# Reading a minibinder's interface with an archaeal methyltransferase

A strand phenylalanine, with a tyrosine on each of two nearby helices, marks this site on the archaeal fibrillarin-like rRNA/tRNA 2'-O-methyltransferase. The binder is a three-helix miniprotein of 72 residues. All structures and outcomes here are computed predictions, plausible but untested by experiment.

Target sequence: MKPTDYFNVFEHRGSLYTKNLVNVSHFGEKILRIGGIEYRHWDPYRSKLSASIKKGLKNFPFEENSRILYLGASFGNTVSFLSDICTSGKIFAIEISYKPFSSLLEISKIRKNIFPIFDDASYPENYAYLLEEIDILYQDIAQKNQVDIFLKNVRFFKPKISFLALKTRAIDAFSQPEDVMRRERKKIDGVIETIKLDPYSIGHYMMVVKH

Starting binder: MRRRVEGGSPEERERLAELLEELFEIQEARLRGPFYREYDRDYSPEEAAEKVERAIERGRANIDEIIEALRA

The two are predicted to dock like this:
């Protein structure tokens, strides 16, 4: 098990791992125990951020004390790995759907750096009162208006850097994914990196946006 | 609000209501701790205390509204 160039991210035989902040596994992921340390496999087929790393992500701004606004947390998979990476940071995780949110809430009882919020990311004014100043915004929302949601939250919270997991088929299922990506990218100032997430998430791109 | 509660059985909705009460307790503890945030850096101790109390009041009202919708 050896460190990578990505803060608190480790590599073993071509696979990515994080050190488990807690002594439980939430998603049935592979666990390796080495020298009394528990490492959780960070599967690129289950996490678009992991996929981004496997595809050569250049901008990895996450630090031990990062404060992250995470839009579209779902069941909490990627959020739980960010919890391992940003051990003294805070992850404010927004989820609109009650069943995924229930999972996220249960995880947050164990992982104290996760702060779940049951709300609609389209209306940041409704959850802003719960947040600290945000360093990083991360969005993974499969809605047609995902770019509008992203821009509204960027304008509202003014993060230093943002990640947008662009789901081209949710926007336009008929055009080629790359054409959709280029069209949507034009709406966003400050894109410094665009990563095609195939084969891990077909038709998806990760955009890194500097503000 | 209705999108957040749609698709659940009465039992699932009630369990979520219980979890949301727990969420409010977590939120209140965070806001009353050393944690605070301002969009303007020049808050007095009195202003910071008022912001915390307003945030707690909003959090209580928001959770109550969601719980009411879950039981509708």

That phenylalanine is target F118, and binder L16, L20 and I66 gather around it. Each mutant is built on the baseline, the best design so far, and judged against it. Edits are always in the binder.

## 1. N62R

Introduce N62R and what you get is an improvement in predicted binding. On helix 3, the asparagine only grazes target Y129, whereas arginine forms a salt bridge with target D119 and lies against N126. The pose shifts, and binder R4 gives up its own bridge to D119. Reach and positive charge probably let position 62 serve that aspartate better. N62R enters the baseline.

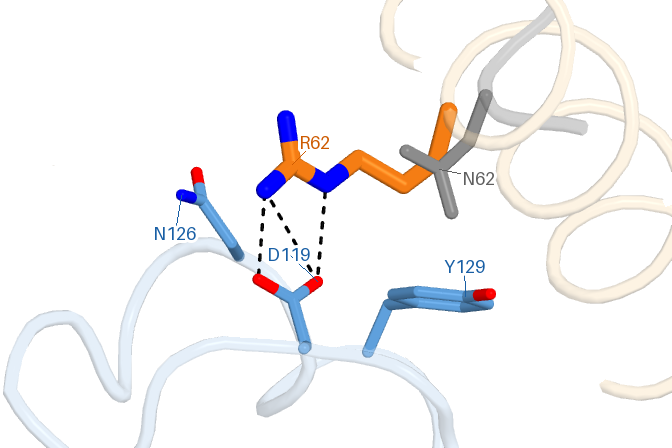
N62R beside target D119, N126 and Y129, with the old side chain gray, the new one orange and target residues blue. Throughout, dashed lines are the polar contacts of just the one model drawn; only those that persist from model to model count as bonds in the text.

## 2. R58V

With R58V, predicted binding suffers. Both side chains rest on target Y129 from helix 3, so the contacts say little about why. Arginine's long chain may cover the ring better, and valine is a poorer helix former. R58 stays.

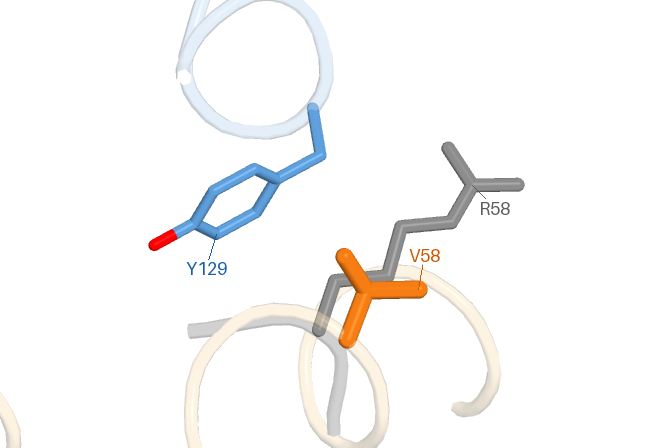
R58V beside target Y129.

## 3. L23F

According to the prediction, L23F makes the binder worse at holding the target. This helix 1 leucine sits on target F101 and P116. Phenylalanine keeps both and adds target L105, but the pose moves and binder I26 loses L105. The ring seems too bulky to fit without displacing its neighbours, and leucine remains.

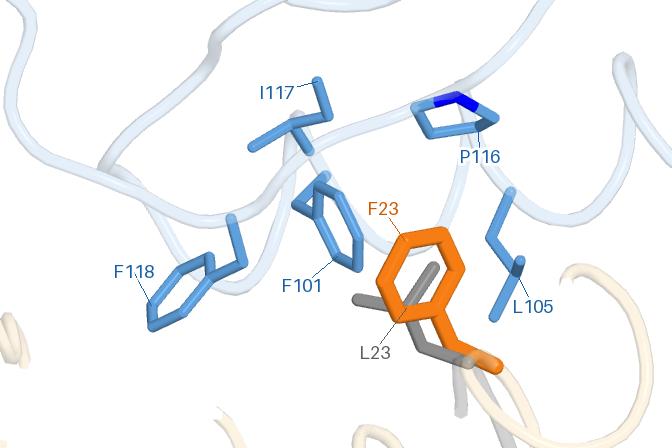
L23F among target F101, L105, P116, I117 and F118.

## 4. R4L

The computed outcome of R4L is a more stable complex. In the N-terminal loop, arginine scarcely reaches target I96, while leucine settles against I96, F118 and D119. Binder R3 also gains a salt bridge to target D120. With binder R62 already pairing with D119, a nonpolar side chain is probably more useful here than another charge. R4L is carried forward.

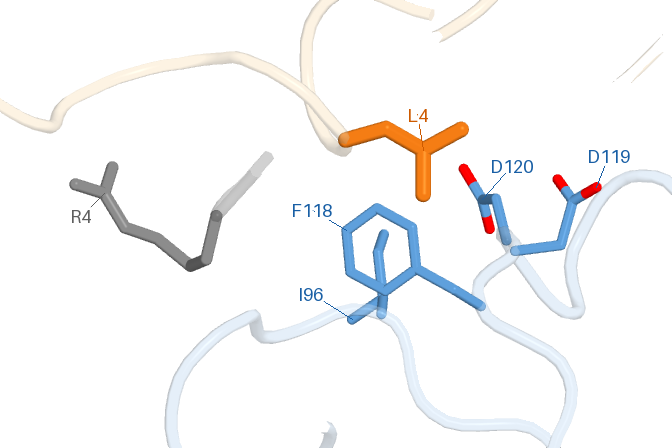
R4L near target I96, F118, D119 and D120, with the old binder laid onto the new pose.

## 5. L19K

Introduce L19K and predicted binding declines. From helix 1, leucine spans target Y98, F101, S102 and L105; lysine retains only Y98. This largely nonpolar face presumably offers a charged amine little in return for shedding water. The baseline keeps L19.

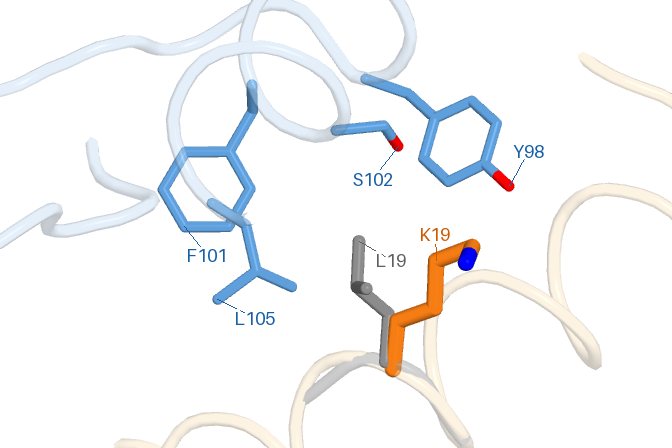
L19K facing target Y98, F101, S102 and L105.

## 6. G59A

On the matter of G59A, modelled binding improves. Glycine has no lasting target contact, but alanine's methyl meets target Y129, and binder Q27 now rests on target L130. Filling a small gap and steadying helix 3 could both help, apparently outweighing the salt bridges lost by binder R3 and R41. G59A joins the baseline.

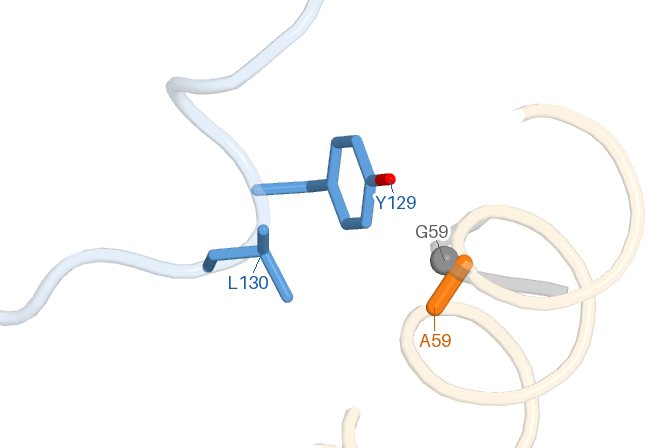
G59A beside target Y129 and L130.

## 7. L4I

The prediction is that L4I leaves the binder worse at holding the target. Isoleucine keeps the loop's contacts with target I96, F118 and D119 and adds D120, while binder R3 recovers its salt bridge. These gains do not explain the decline; perhaps branching next to the backbone strains the loop. L4 is retained.

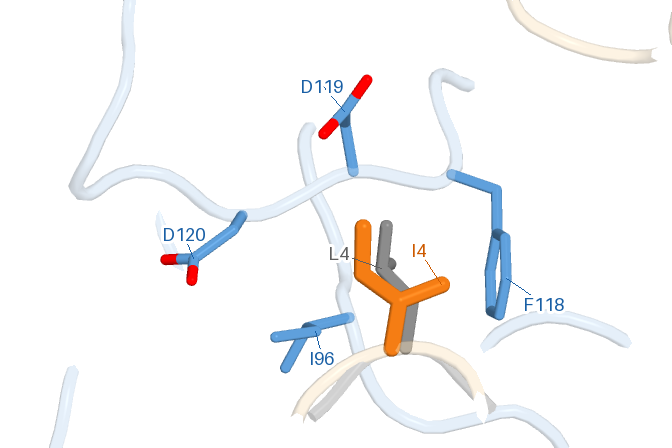
L4I against target I96, F118, D119 and D120.

## 8. R30P

The predicted outcome of R30P is a greatly destabilized complex. This helix 1 arginine lies on target F115 and hydrogen bonds to the backbone of target I114, despite the like charge of K112 nearby. With proline, the binder cannot be placed reliably. Proline cannot offer that bond and probably distorts the helix too. R30 stays.

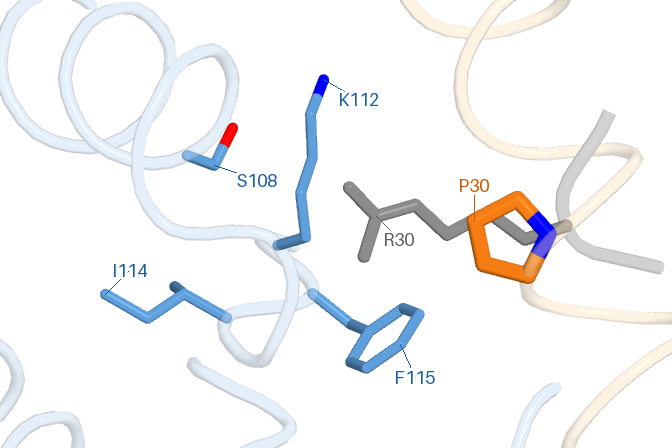
R30P near target S108, K112, I114 and F115.

## 9. Q27S

Introduce Q27S and you get weaker predicted binding. Glutamine stretches from helix 1 to target L130, whereas serine makes no persistent contact. Both are polar, so lost length is the likely cause. Glutamine is kept.

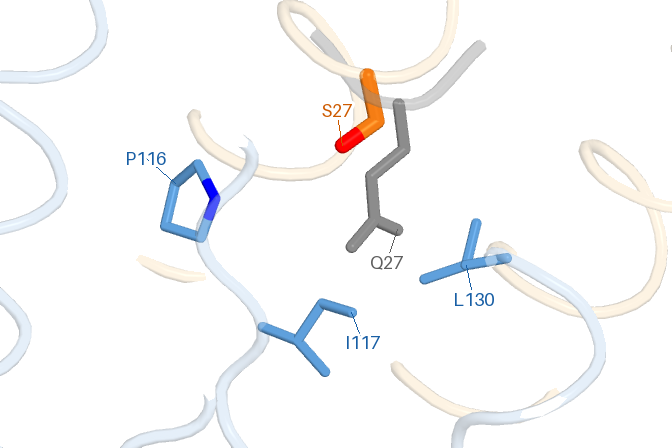
Q27S near target P116, I117 and L130.

## 10. R30V

As for R30V, predicted binding suffers badly. In place of arginine's hold on target I114 and F115, there is no dependable binding arrangement. Valine disturbs a helix much less than proline, so the two mutants together suggest that arginine's reach and hydrogen bonding matter in themselves. The baseline is unchanged.

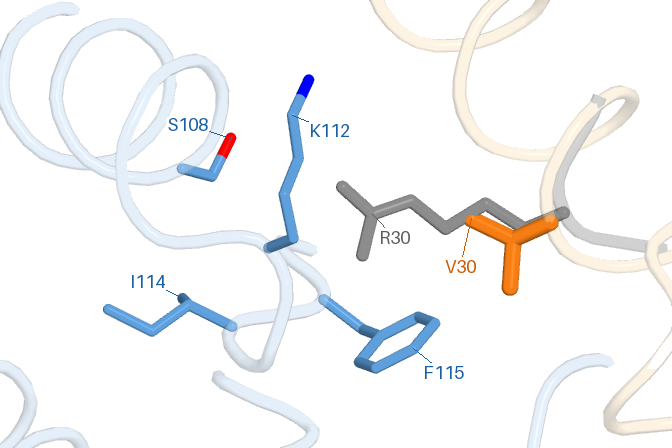
R30V laid onto the earlier design's pose, near target S108, K112, I114 and F115.

## 11. E22I

According to the prediction, E22I makes the binder far worse at holding the target. The helix 1 glutamate forms a salt bridge with target K109, although it also lies close to the acidic E106. With isoleucine, the binder's placement becomes uncertain. The bridge appears to be worth more than any relief from repulsion, and E22 remains.

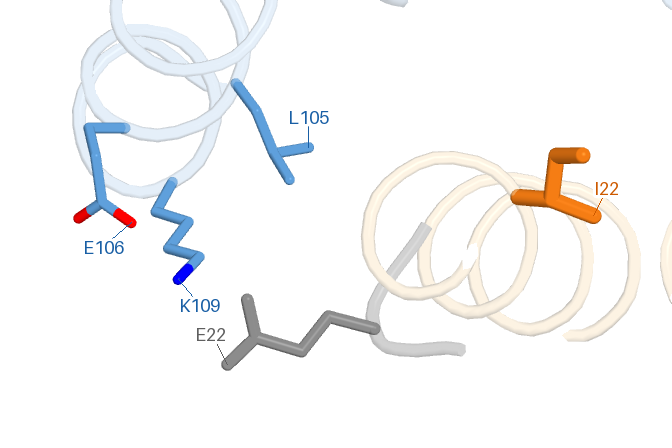
E22I laid onto the earlier design's pose, near target L105, E106 and K109.

## 12. R62H

The modelled outcome of R62H is a much less stable complex. Arginine's bridge to target D119 and its contact with N126 disappear, and histidine merely brushes target F118, D119 and Y129. Shorter and mostly uncharged, it is probably a poor partner for the aspartate. R62 stays.

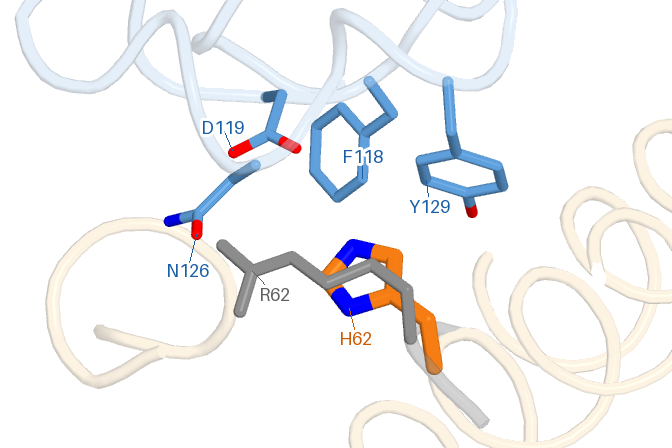
R62H beside target F118, D119, N126 and Y129.

## 13. F35H/D40L

Introduce F35H/D40L and you get better predicted binding. Both positions lie in helix 2. Phenylalanine only skims target K90 and E132, while histidine sits against K90; neither residue at position 40 has a steady target contact. Binder Y36 gains contact with target E132, and binder R30 trades its bond to target I114 for one to the L130 backbone and a salt bridge with E132.

Removing an acid may ease the approach to this acidic target loop, but the edits arrive together and neither can take the credit. Both are carried forward.

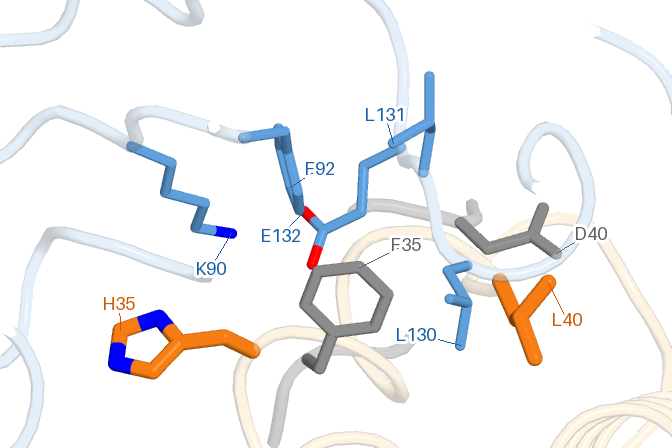
F35H/D40L with target K90, F92, L130, L131 and E132.

## 14. G8L

With G8L, predicted binding improves. The loop glycine has no regular target partner, and leucine only grazes target Y98, which hardly explains the gain. The effect may come through helix 1: binder L23 reaches target L105, binder I26 meets target P116, and binder Q27 hydrogen bonds to that proline's backbone. In exchange, Q27 leaves target L130, and binder R30 releases L130 and E132. G8L enters the baseline.

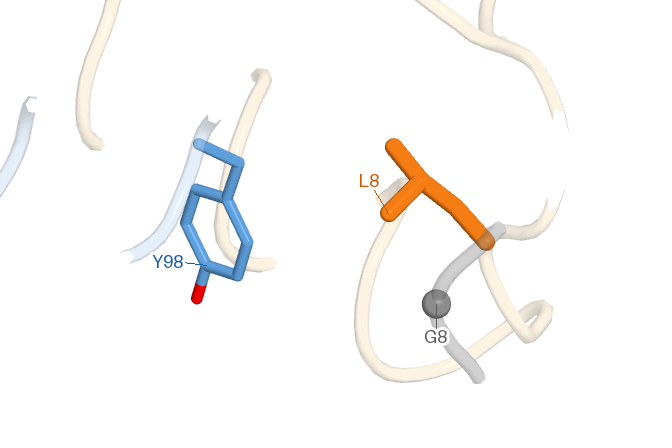
G8L beside target Y98.

## 15. L40I/R62V

By the prediction, L40I/R62V makes the binder far worse at holding the target. L40, which by now rests on target E132, gives way to an isoleucine without lasting contact. Valine at position 62 loses target D119 and N126 and hardly reaches Y129. The missing salt bridge is the likelier cause, since asparagine and histidine also trail arginine here, though L40I may contribute. Neither edit is kept.

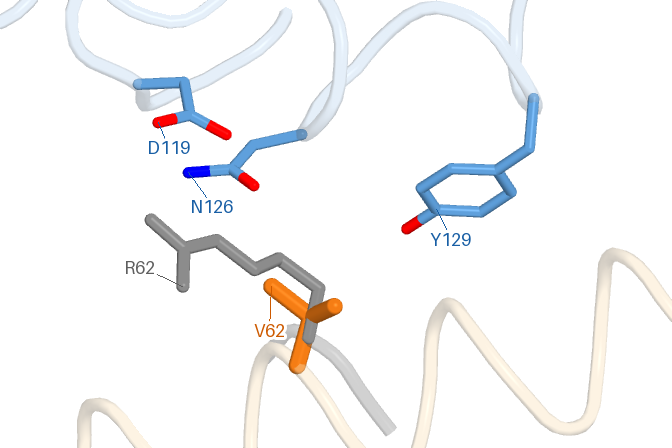
R62V beside target D119, N126 and Y129.

## The best design and what the target wants

Mutant 14 is the best overall. It carries R4L/G8L/F35H/D40L/G59A/N62R, has a confidently modelled interface and is predicted to bind far better than the start.

Final binder: MRRLVEGLSPEERERLAELLEELFEIQEARLRGPHYREYLRDYSPEEAAEKVERAIERARARIDEIIEALRA

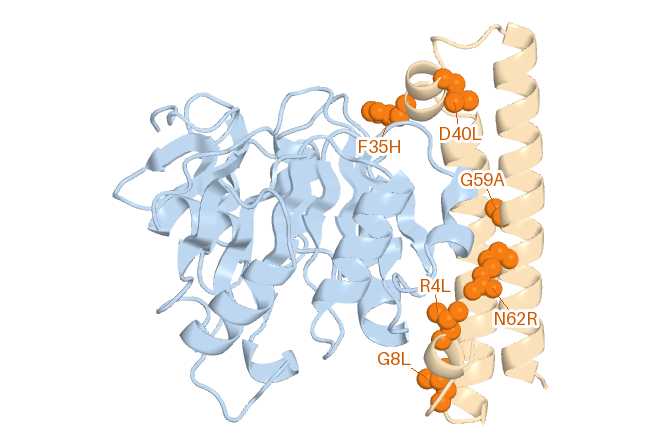
The final complex, with the target pale blue, the binder pale orange and side chains that differ from the start as orange spheres.

The predictions favor a closely fitted aliphatic centre. Binder L4, L16, L20 and I66 surround target F118, while binder L19 and L23 cover target F101 and L105. Target Y129 takes a small methyl from binder A59 and a long side chain from R58. In the final model, binder H35, Y36 and Y39 spread helix 2 across target F92, F115 and the adjoining loops, though no mutant tests these positions singly.

Around that centre, the predictions favor long polar side chains with specific partners: binder R62 for target D119, binder E22 for target K109, and binder R30 and Q27 for the target backbone. The largest predicted losses all involve replacing R62, E22 or R30. Also to be avoided are a charge at binder position 19, an aromatic ring at 23, a short side chain at 27, and branching next to the backbone at 4 or 58.